Substitutions in an antibody Fv against a nucleoside diphosphate kinase regulator

The target is a bacterial nucleoside diphosphate kinase regulator: METRAIYVTEDDLSRLEEILDTIPFRDRKDLQKLEDELASAMIVDPKDVPPNVVTMNSRVKLRDVRADKEMTISLVFPNDANISEGKISILSPIGTAILGFGAGDTLDLSVRSFAKKIRIEEILYQPGATGSHDL

The starting Fv has heavy (H:) and light (L:) chains, each numbered sequentially: VH: EVQLVESGGGLVQPGGSLRLSCAASGYTYGLLNMNWVRQAPGKGLEWVGRIAPELRITQYSGKFKGRFTISADTSKNTAYLQMNSLRAEDTAVYYCARPYRRFGRALAVWGQGTLVTVSS VL: DIQMTQSPSSLSASVGDRVTITCRSSQSLEDNRGNNYLEWYQQKPGKAPKLLIYKASNLASGVPSRFSGSGSGTDFTLTISSLQPEDFATYYCFQGGDKVYTFGQGTKVEIK

Here is the predicted structure of the unmutated complex.
Amino acid sequence: METRAIYVTEDDLSRLEEILDTIPFRDRKDLQKLEDELASAMIVDPKDVPPNVVTMNSRVKLRDVRADKEMTISLVFPNDANISEGKISILSPIGTAILGFGAGDTLDLSVRSFAKKIRIEEILYQPGATGSHDL
Amino acid sequence: EVQLVESGGGLVQPGGSLRLSCAASGYTYGLLNMNWVRQAPGKGLEWVGRIAPELRITQYSGKFKGRFTISADTSKNTAYLQMNSLRAEDTAVYYCARPYRRFGRALAVWGQGTLVTVSS
Amino acid sequence: DIQMTQSPSSLSASVGDRVTITCRSSQSLEDNRGNNYLEWYQQKPGKAPKLLIYKASNLASGVPSRFSGSGSGTDFTLTISSLQPEDFATYYCFQGGDKVYTFGQGTKVEIK
């Protein structure tokens, strides 16, 4: 029932907004949910992000609920994406779905016209929780 | 705070070439996303084009496509405007400007401008 | 390219006056979420432009509340509710609705 706000640092929000605004409207139809979530996001200092919340550059363990398959990914900005290293762009379907959610959350998303349920099993690394954001 | 500094303006003959630079400082984690805007003496503002190299975006006003080239060096937080086949009508102050924070595409940060004079 | 037409090209006004400047675009600047990609800039002689209004109606940081923007689609308005001495400047609308951005030709606001 309650609307769930996502948490974002000011620097990450600024960078995500620049990326989204740079992409032509025609190419952003699959990103509308991300834009709407960012417009209403809670802006916090890195140290105030709840430790169980996915942020940019978090490393997370996900489970495809129906396939019962686990995967580990890092959520990254587009220029850092690398599938072979498990670095998934924020602009991907999985990336847009998980930002701001936490361990125990199950998310519905569409991948190649298939509905998928993805559960966030664990946040293995979150920059704000470690204090290593600037290093 | 973000600061933008243009450089490379000056006097050049018709048919000549000139490269302008726009160096950004004070914003170490943002996308390099830079616009070039010019203003001829006594005239209005005119958008030239933009670059966001991390997203592989380079776009131009149709008036300038083919004569002007925008490029960037992300390691230096610097964008460039290469102007070729210059004409007297290209005489203007050239600004760089960029989006910042939650202002969307709005050009929230501007440099001071650099003057280009195309004259014999 | 989307054309932007401002009206009037210039106006004379006194301190305290209400000033209205209009901007029309040749195509809708509204996206499918209802955002209007229209900005207003102020420029004083010898200075770089300054952002006043973004996304048609949102006041930029540090801009006095006497400035307001309204409109949607193709028709937009900048209003200065009570003109102050520092408001004598040239005002530009600007569209960032798609790939190619465009300024209006400008409106010069002069002291009467």

Every structure and binding outcome here is a prediction from a modeled interface, not a measurement.

The first design makes the substitution L:D98->I in CDR-L3, where the aspartate has no stable contact with the target. With isoleucine introduced, predicted affinity falls. The variant cannot be placed reliably on the target, so contacts do not explain the loss. The starting Fv remains the parent sequence, the best so far and the basis for the next design.

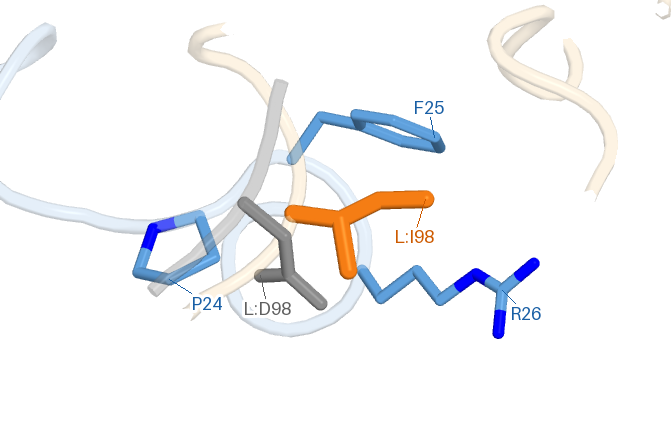
L:D98->I, with the old side chain in gray, the new one in orange, and target P24, F25 and R26 in blue. Each close-up shows one of several predicted models, with close polar atoms joined by dashes; the description keeps to bonds found in a majority of the models.

H:P99->E replaces a CDR-H3 proline that only grazes target E18. The affinity prediction goes down, and the proline stays. No dependable pose emerges. Glutamate may be repelled by the acidic target helix bearing E17, E18 and D21, or the loop may need the stiffness of proline.

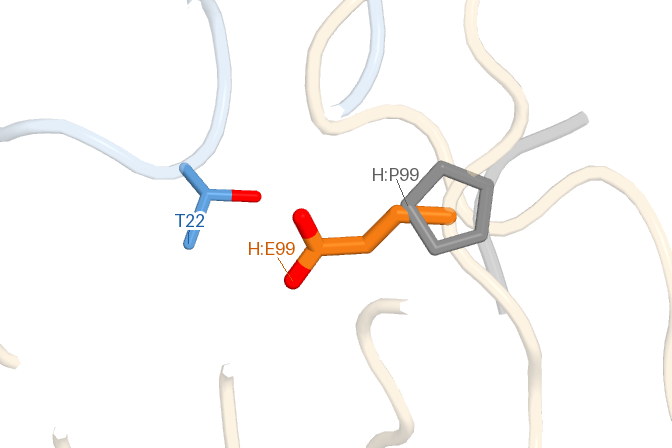
H:P99->E near target T22, with the variant laid onto the earlier design's pose.

In CDR-H2, H:L55->Y changes a leucine that rests against target I19, T22 and P78. Under this substitution, predicted binding is worse, and the parent sequence stands. The model leaves the variant's position uncertain, but this largely nonpolar patch plausibly fits leucine better than a long, rigid ring tipped with a hydroxyl.

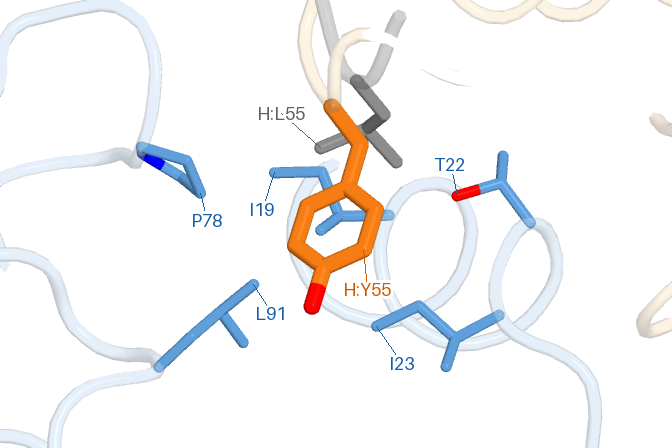
H:L55->Y with target I19, T22, I23, P78 and L91.

L:R33->F replaces a CDR-L1 arginine that lies against target Q32 and E35 and forms a salt bridge with the latter. The modeled interaction keeps about the strength of the parent sequence. Phenylalanine still touches target E35, suggesting that the salt bridge adds little or that the ring's packing makes up for it. The substitution is not carried forward.

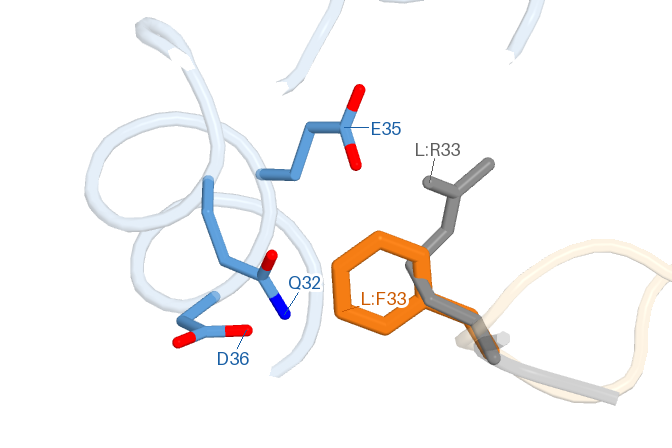
L:R33->F with target Q32, E35 and D36, the earlier binder laid onto the new pose.

H:G104->R adds a side chain in CDR-H3, where glycine only brushes target D21. This design is predicted to bind more strongly than the parent sequence and takes its place. The arginine lies along target E17 and D21 and forms salt bridges with D21 and E35. Elsewhere, H:A52 meets target T22, H:E54 gains contacts with target I19 and the N79 backbone, and H:L31 leaves target I19. The likely benefit is that a long, positive side chain fills vacant space beside an acidic surface.

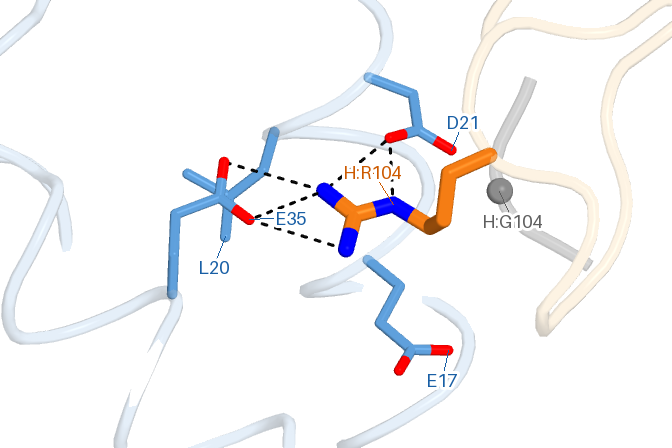
H:G104->R with target E17, L20, D21 and E35.

H:R98->Y, at the base of CDR-H3, replaces the salt-bridge partner of target E18. With tyrosine in place, predicted affinity falls sharply below that of the new parent sequence, and the change is dropped. The model finds no reliable arrangement for the complex. A neutral ring probably cannot stand in for the charge pair.

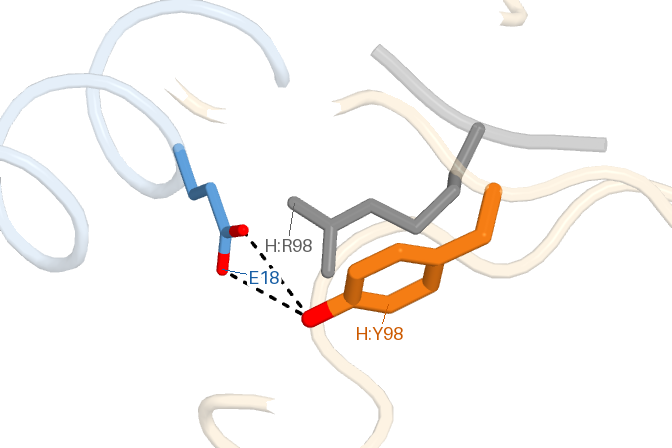
H:R98->Y beside target E18.

H:R105->K alters a CDR-H3 arginine that hydrogen-bonds to the backbone of target L20, D21 and I23. It also leans on target D21 and F25 and bonds to D21 through its own backbone. The affinity prediction drops steeply, so arginine stays. Although the variant has no trustworthy pose, the result suggests that charge alone is insufficient: the amine of lysine cannot span backbone carbonyls as the broad guanidinium group does.

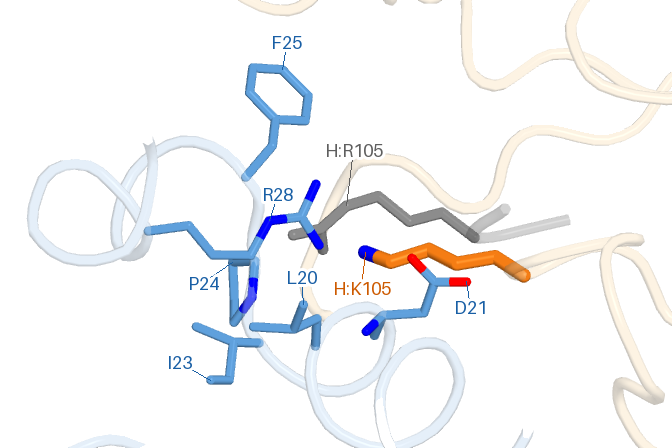
H:R105->K with target L20, D21, I23, P24, F25 and R28.

H:R98->P returns to the arginine paired with target E18. Under this substitution, predicted binding is much worse, and the parent sequence is retained. No clear binding mode appears. Proline may distort the base of the loop, but since tyrosine also fares badly, the simplest inference is that the salt bridge matters.

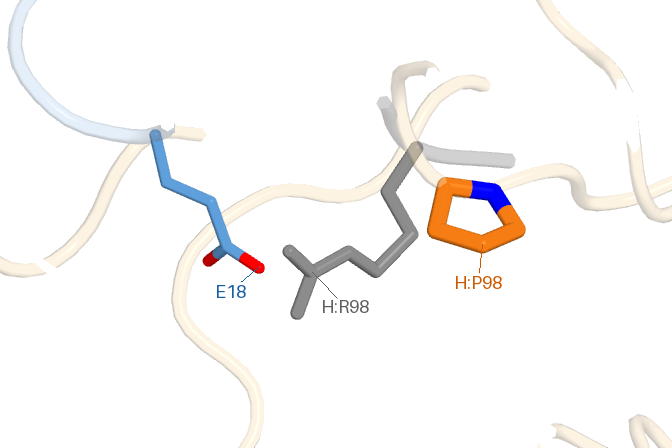
H:R98->P beside target E18.

H:A52->P changes a small CDR-H2 residue that sits against target T22. The modeled interaction loses a great deal of strength, and alanine is kept. The variant's placement is unresolved. Proline removes a backbone NH and restricts the chain, which could shift the neighboring contact residues H:E54 and H:L55.

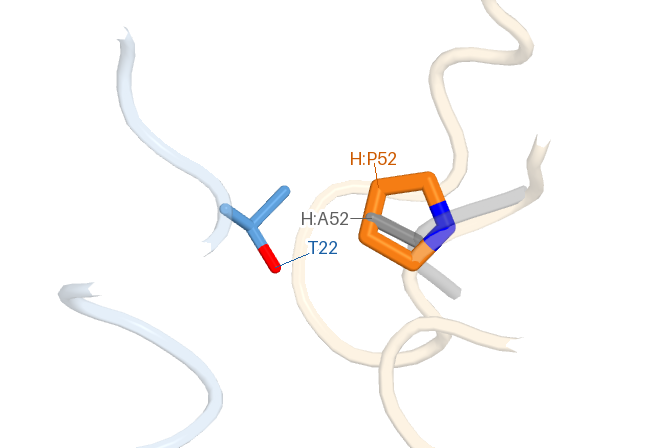
H:A52->P near target T22, with the variant laid onto the earlier design's pose.

H:R101->N replaces the CDR-H3 arginine that forms a salt bridge with target E10. This design is predicted to bind more weakly than the parent sequence and is set aside. Asparagine hydrogen-bonds to target S14 and touches E18, while L:R33 gains contact with target E35 and L:D98 pairs with target R26. CDR-H2, however, loses packing against target I19, T22 and I23. The new contacts apparently do not repay those losses and the missing charge pair.

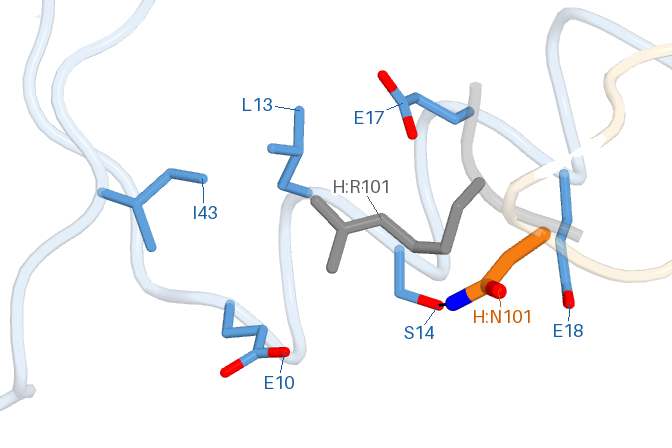
H:R101->N with target E10, L13, S14, E17, E18 and I43.

H:R50->S shortens a CDR-H2 side chain that hydrogen-bonds to the backbone of target T22. With serine introduced, computed affinity falls, and arginine is retained. Serine makes no lasting target contact, probably because it cannot reach. H:P53, H:E54 and H:R56 form new or rearranged contacts with target N79, but these seem not to compensate.

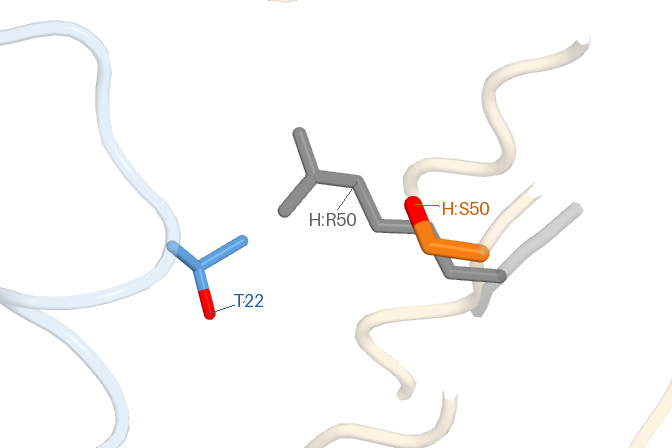
H:R50->S near target T22.

In CDR-L1, L:D31->T changes an aspartate that lies against target F25. The affinity prediction moves down, leaving the parent sequence as it is. There is no dependable pose to show why, though the branched, neutral threonine might alter the loop's shape beside the aromatic ring.

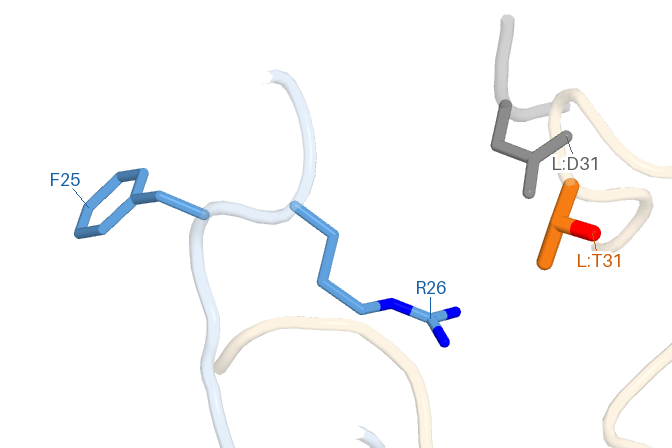
L:D31->T with target F25 and R26.

L:G97->R replaces a CDR-L3 glycine whose backbone hydrogen-bonds to the backbone of target F25. Under this substitution, predicted binding is far worse, and glycine stays. The model cannot settle on a complex. A bond between backbones requires a close approach, and arginine probably crowds it or disfavors a conformation that glycine adopts easily.

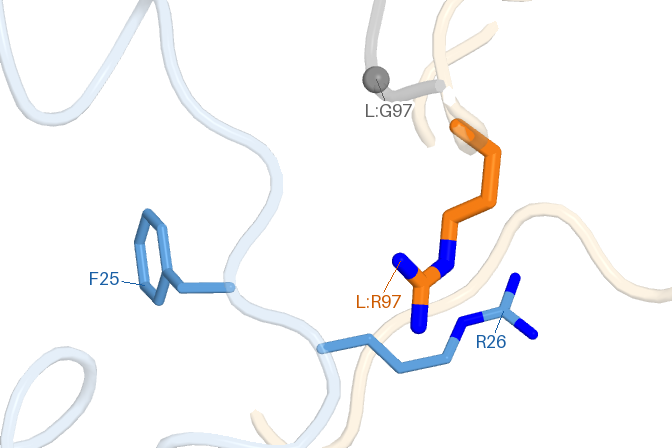
L:G97->R with target F25 and R26.

H:Y29->K changes a CDR-H1 tyrosine in glancing contact with target R15 and E18. The modeled interaction gains strength, and the substitution joins H:R104 in the parent sequence. Lysine itself only skims target D11, so direct contacts explain little. Longer-range attraction to the acidic helix is one possible reason.

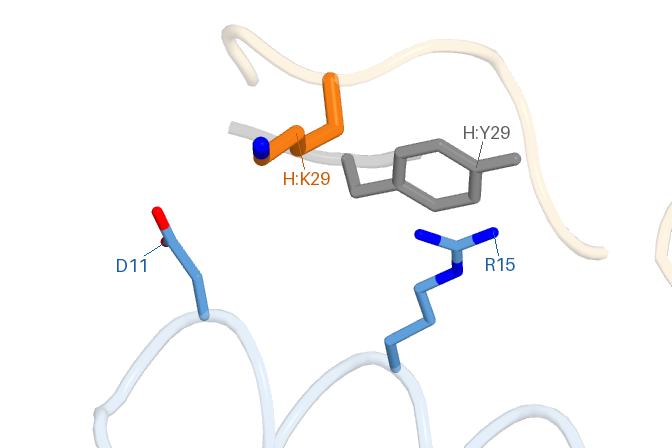
H:Y29->K with target D11 and R15.

H:R104->F revisits the CDR-H3 arginine that lies along target E17 and D21 and forms salt bridges with D21 and E35. This design is predicted to bind more strongly and becomes the parent sequence. The ring nestles against target E17, L20, E35, L38 and A39. H:R50 and H:L55 gain packing against target T22, while H:E54 leaves target P78 and now bonds to N79 through its own backbone. The progression from glycine to arginine to phenylalanine suggests that filling this space helps, and that covering its nonpolar residues is worth more than pairing with the surrounding acids.

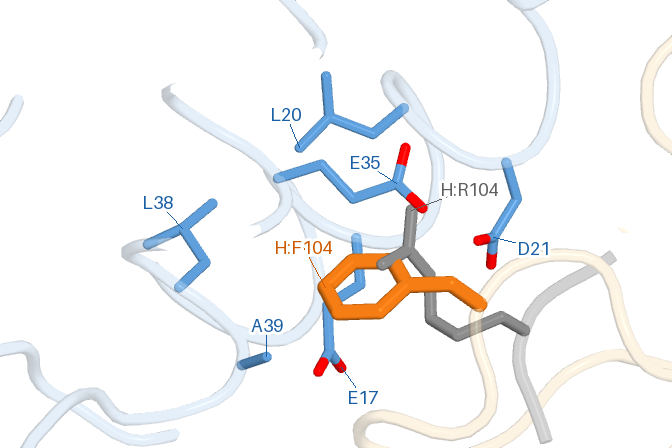
H:R104->F with target E17, L20, D21, E35, L38 and A39.

H:E54->G changes a CDR-H2 glutamate that forms a salt bridge with target R15, touches I19 and uses its backbone to bond to N79. With glycine introduced, predicted affinity falls sharply, and glutamate is kept. Glycine makes only faint contact with target E18, and H:N33, H:R50 and H:P99 lose packing against target E18, T22 and D21, respectively. Removing the charge pair and loosening the loop probably disturbs the fit along the helix.

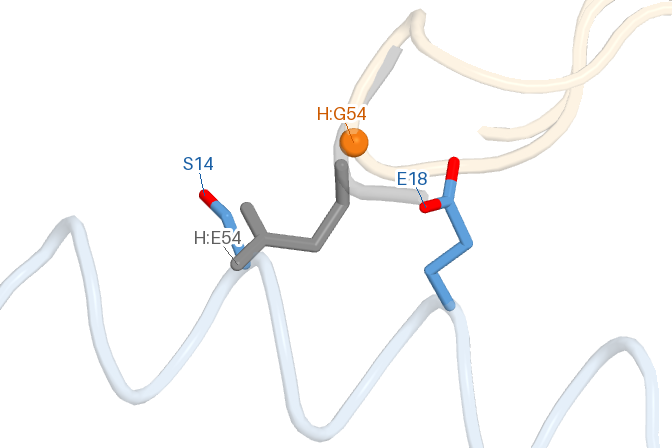
H:E54->G with target S14 and E18, the earlier binder laid onto the new pose.

H:N33->S shortens a CDR-H1 asparagine that rests on target E18 and hydrogen-bonds to its backbone and to target T22. The affinity prediction is far lower, and the parent sequence stands. Serine holds no steady contact. H:L32 picks up target R15 and E18, and H:R105 bonds to the target D21 backbone, but H:E54, H:P99 and H:F104 lose contacts with target N79, D21 and L20, respectively. Serine is likely too short to bridge successive helical turns as the amide does.

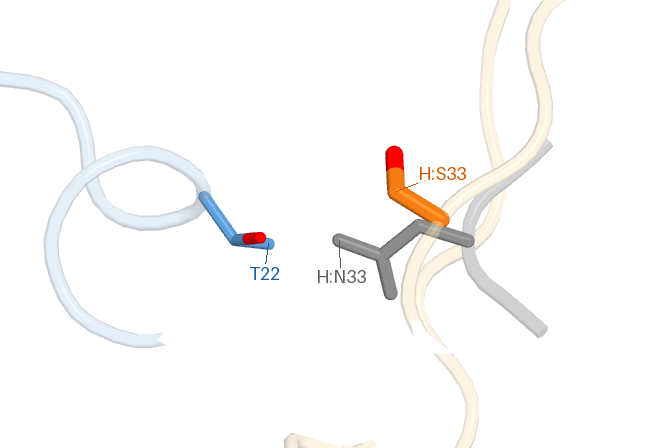
H:N33->S near target T22, the earlier binder laid onto the new pose.

The best design overall carries H:Y29->K and H:G104->F, the latter reached by way of arginine. It is predicted to bind far better than the starting Fv, and its interface is modeled with moderate confidence.

Its sequence is: VH: EVQLVESGGGLVQPGGSLRLSCAASGYTKGLLNMNWVRQAPGKGLEWVGRIAPELRITQYSGKFKGRFTISADTSKNTAYLQMNSLRAEDTAVYYCARPYRRFFRALAVWGQGTLVTVSS VL: DIQMTQSPSSLSASVGDRVTITCRSSQSLEDNRGNNYLEWYQQKPGKAPKLLIYKASNLASGVPSRFSGSGSGTDFTLTISSLQPEDFATYYCFQGGDKVYTFGQGTKVEIK

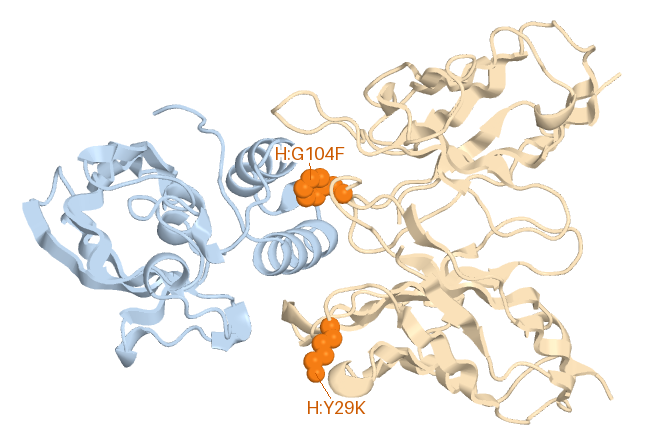
The final complex, with the target in pale blue, the binder in pale orange and the side chains that differ from the start as orange spheres.

Against this target, the predictions favor positive side chains along the acidic helix: arginines H:R98 and H:R101 for target E18 and E10, and lysine H:K29 near target D11. At H:104 they favor an aromatic ring against target L20, L38 and A39, even over an arginine that makes salt bridges. Negative charge has its place too, with H:E54 facing target R15.

They also favor hydrogen-bonding side chains of the proper reach, with H:N33, H:R50 and H:R105 holding the target backbone between E18 and I23. The close-fitting positions prefer compact residues: H:A52 at target T22, H:L55 on the patch around target I19 and P78, and L:D31 and L:G97 beside target F25. L:R33 is more tolerant. The changes to avoid, by these predictions, are shortening the polar contact residues, even from arginine to lysine at H:105, adding bulk at H:55 or L:97, placing proline at H:52 or H:98, and putting glutamate at H:99 or isoleucine at L:98.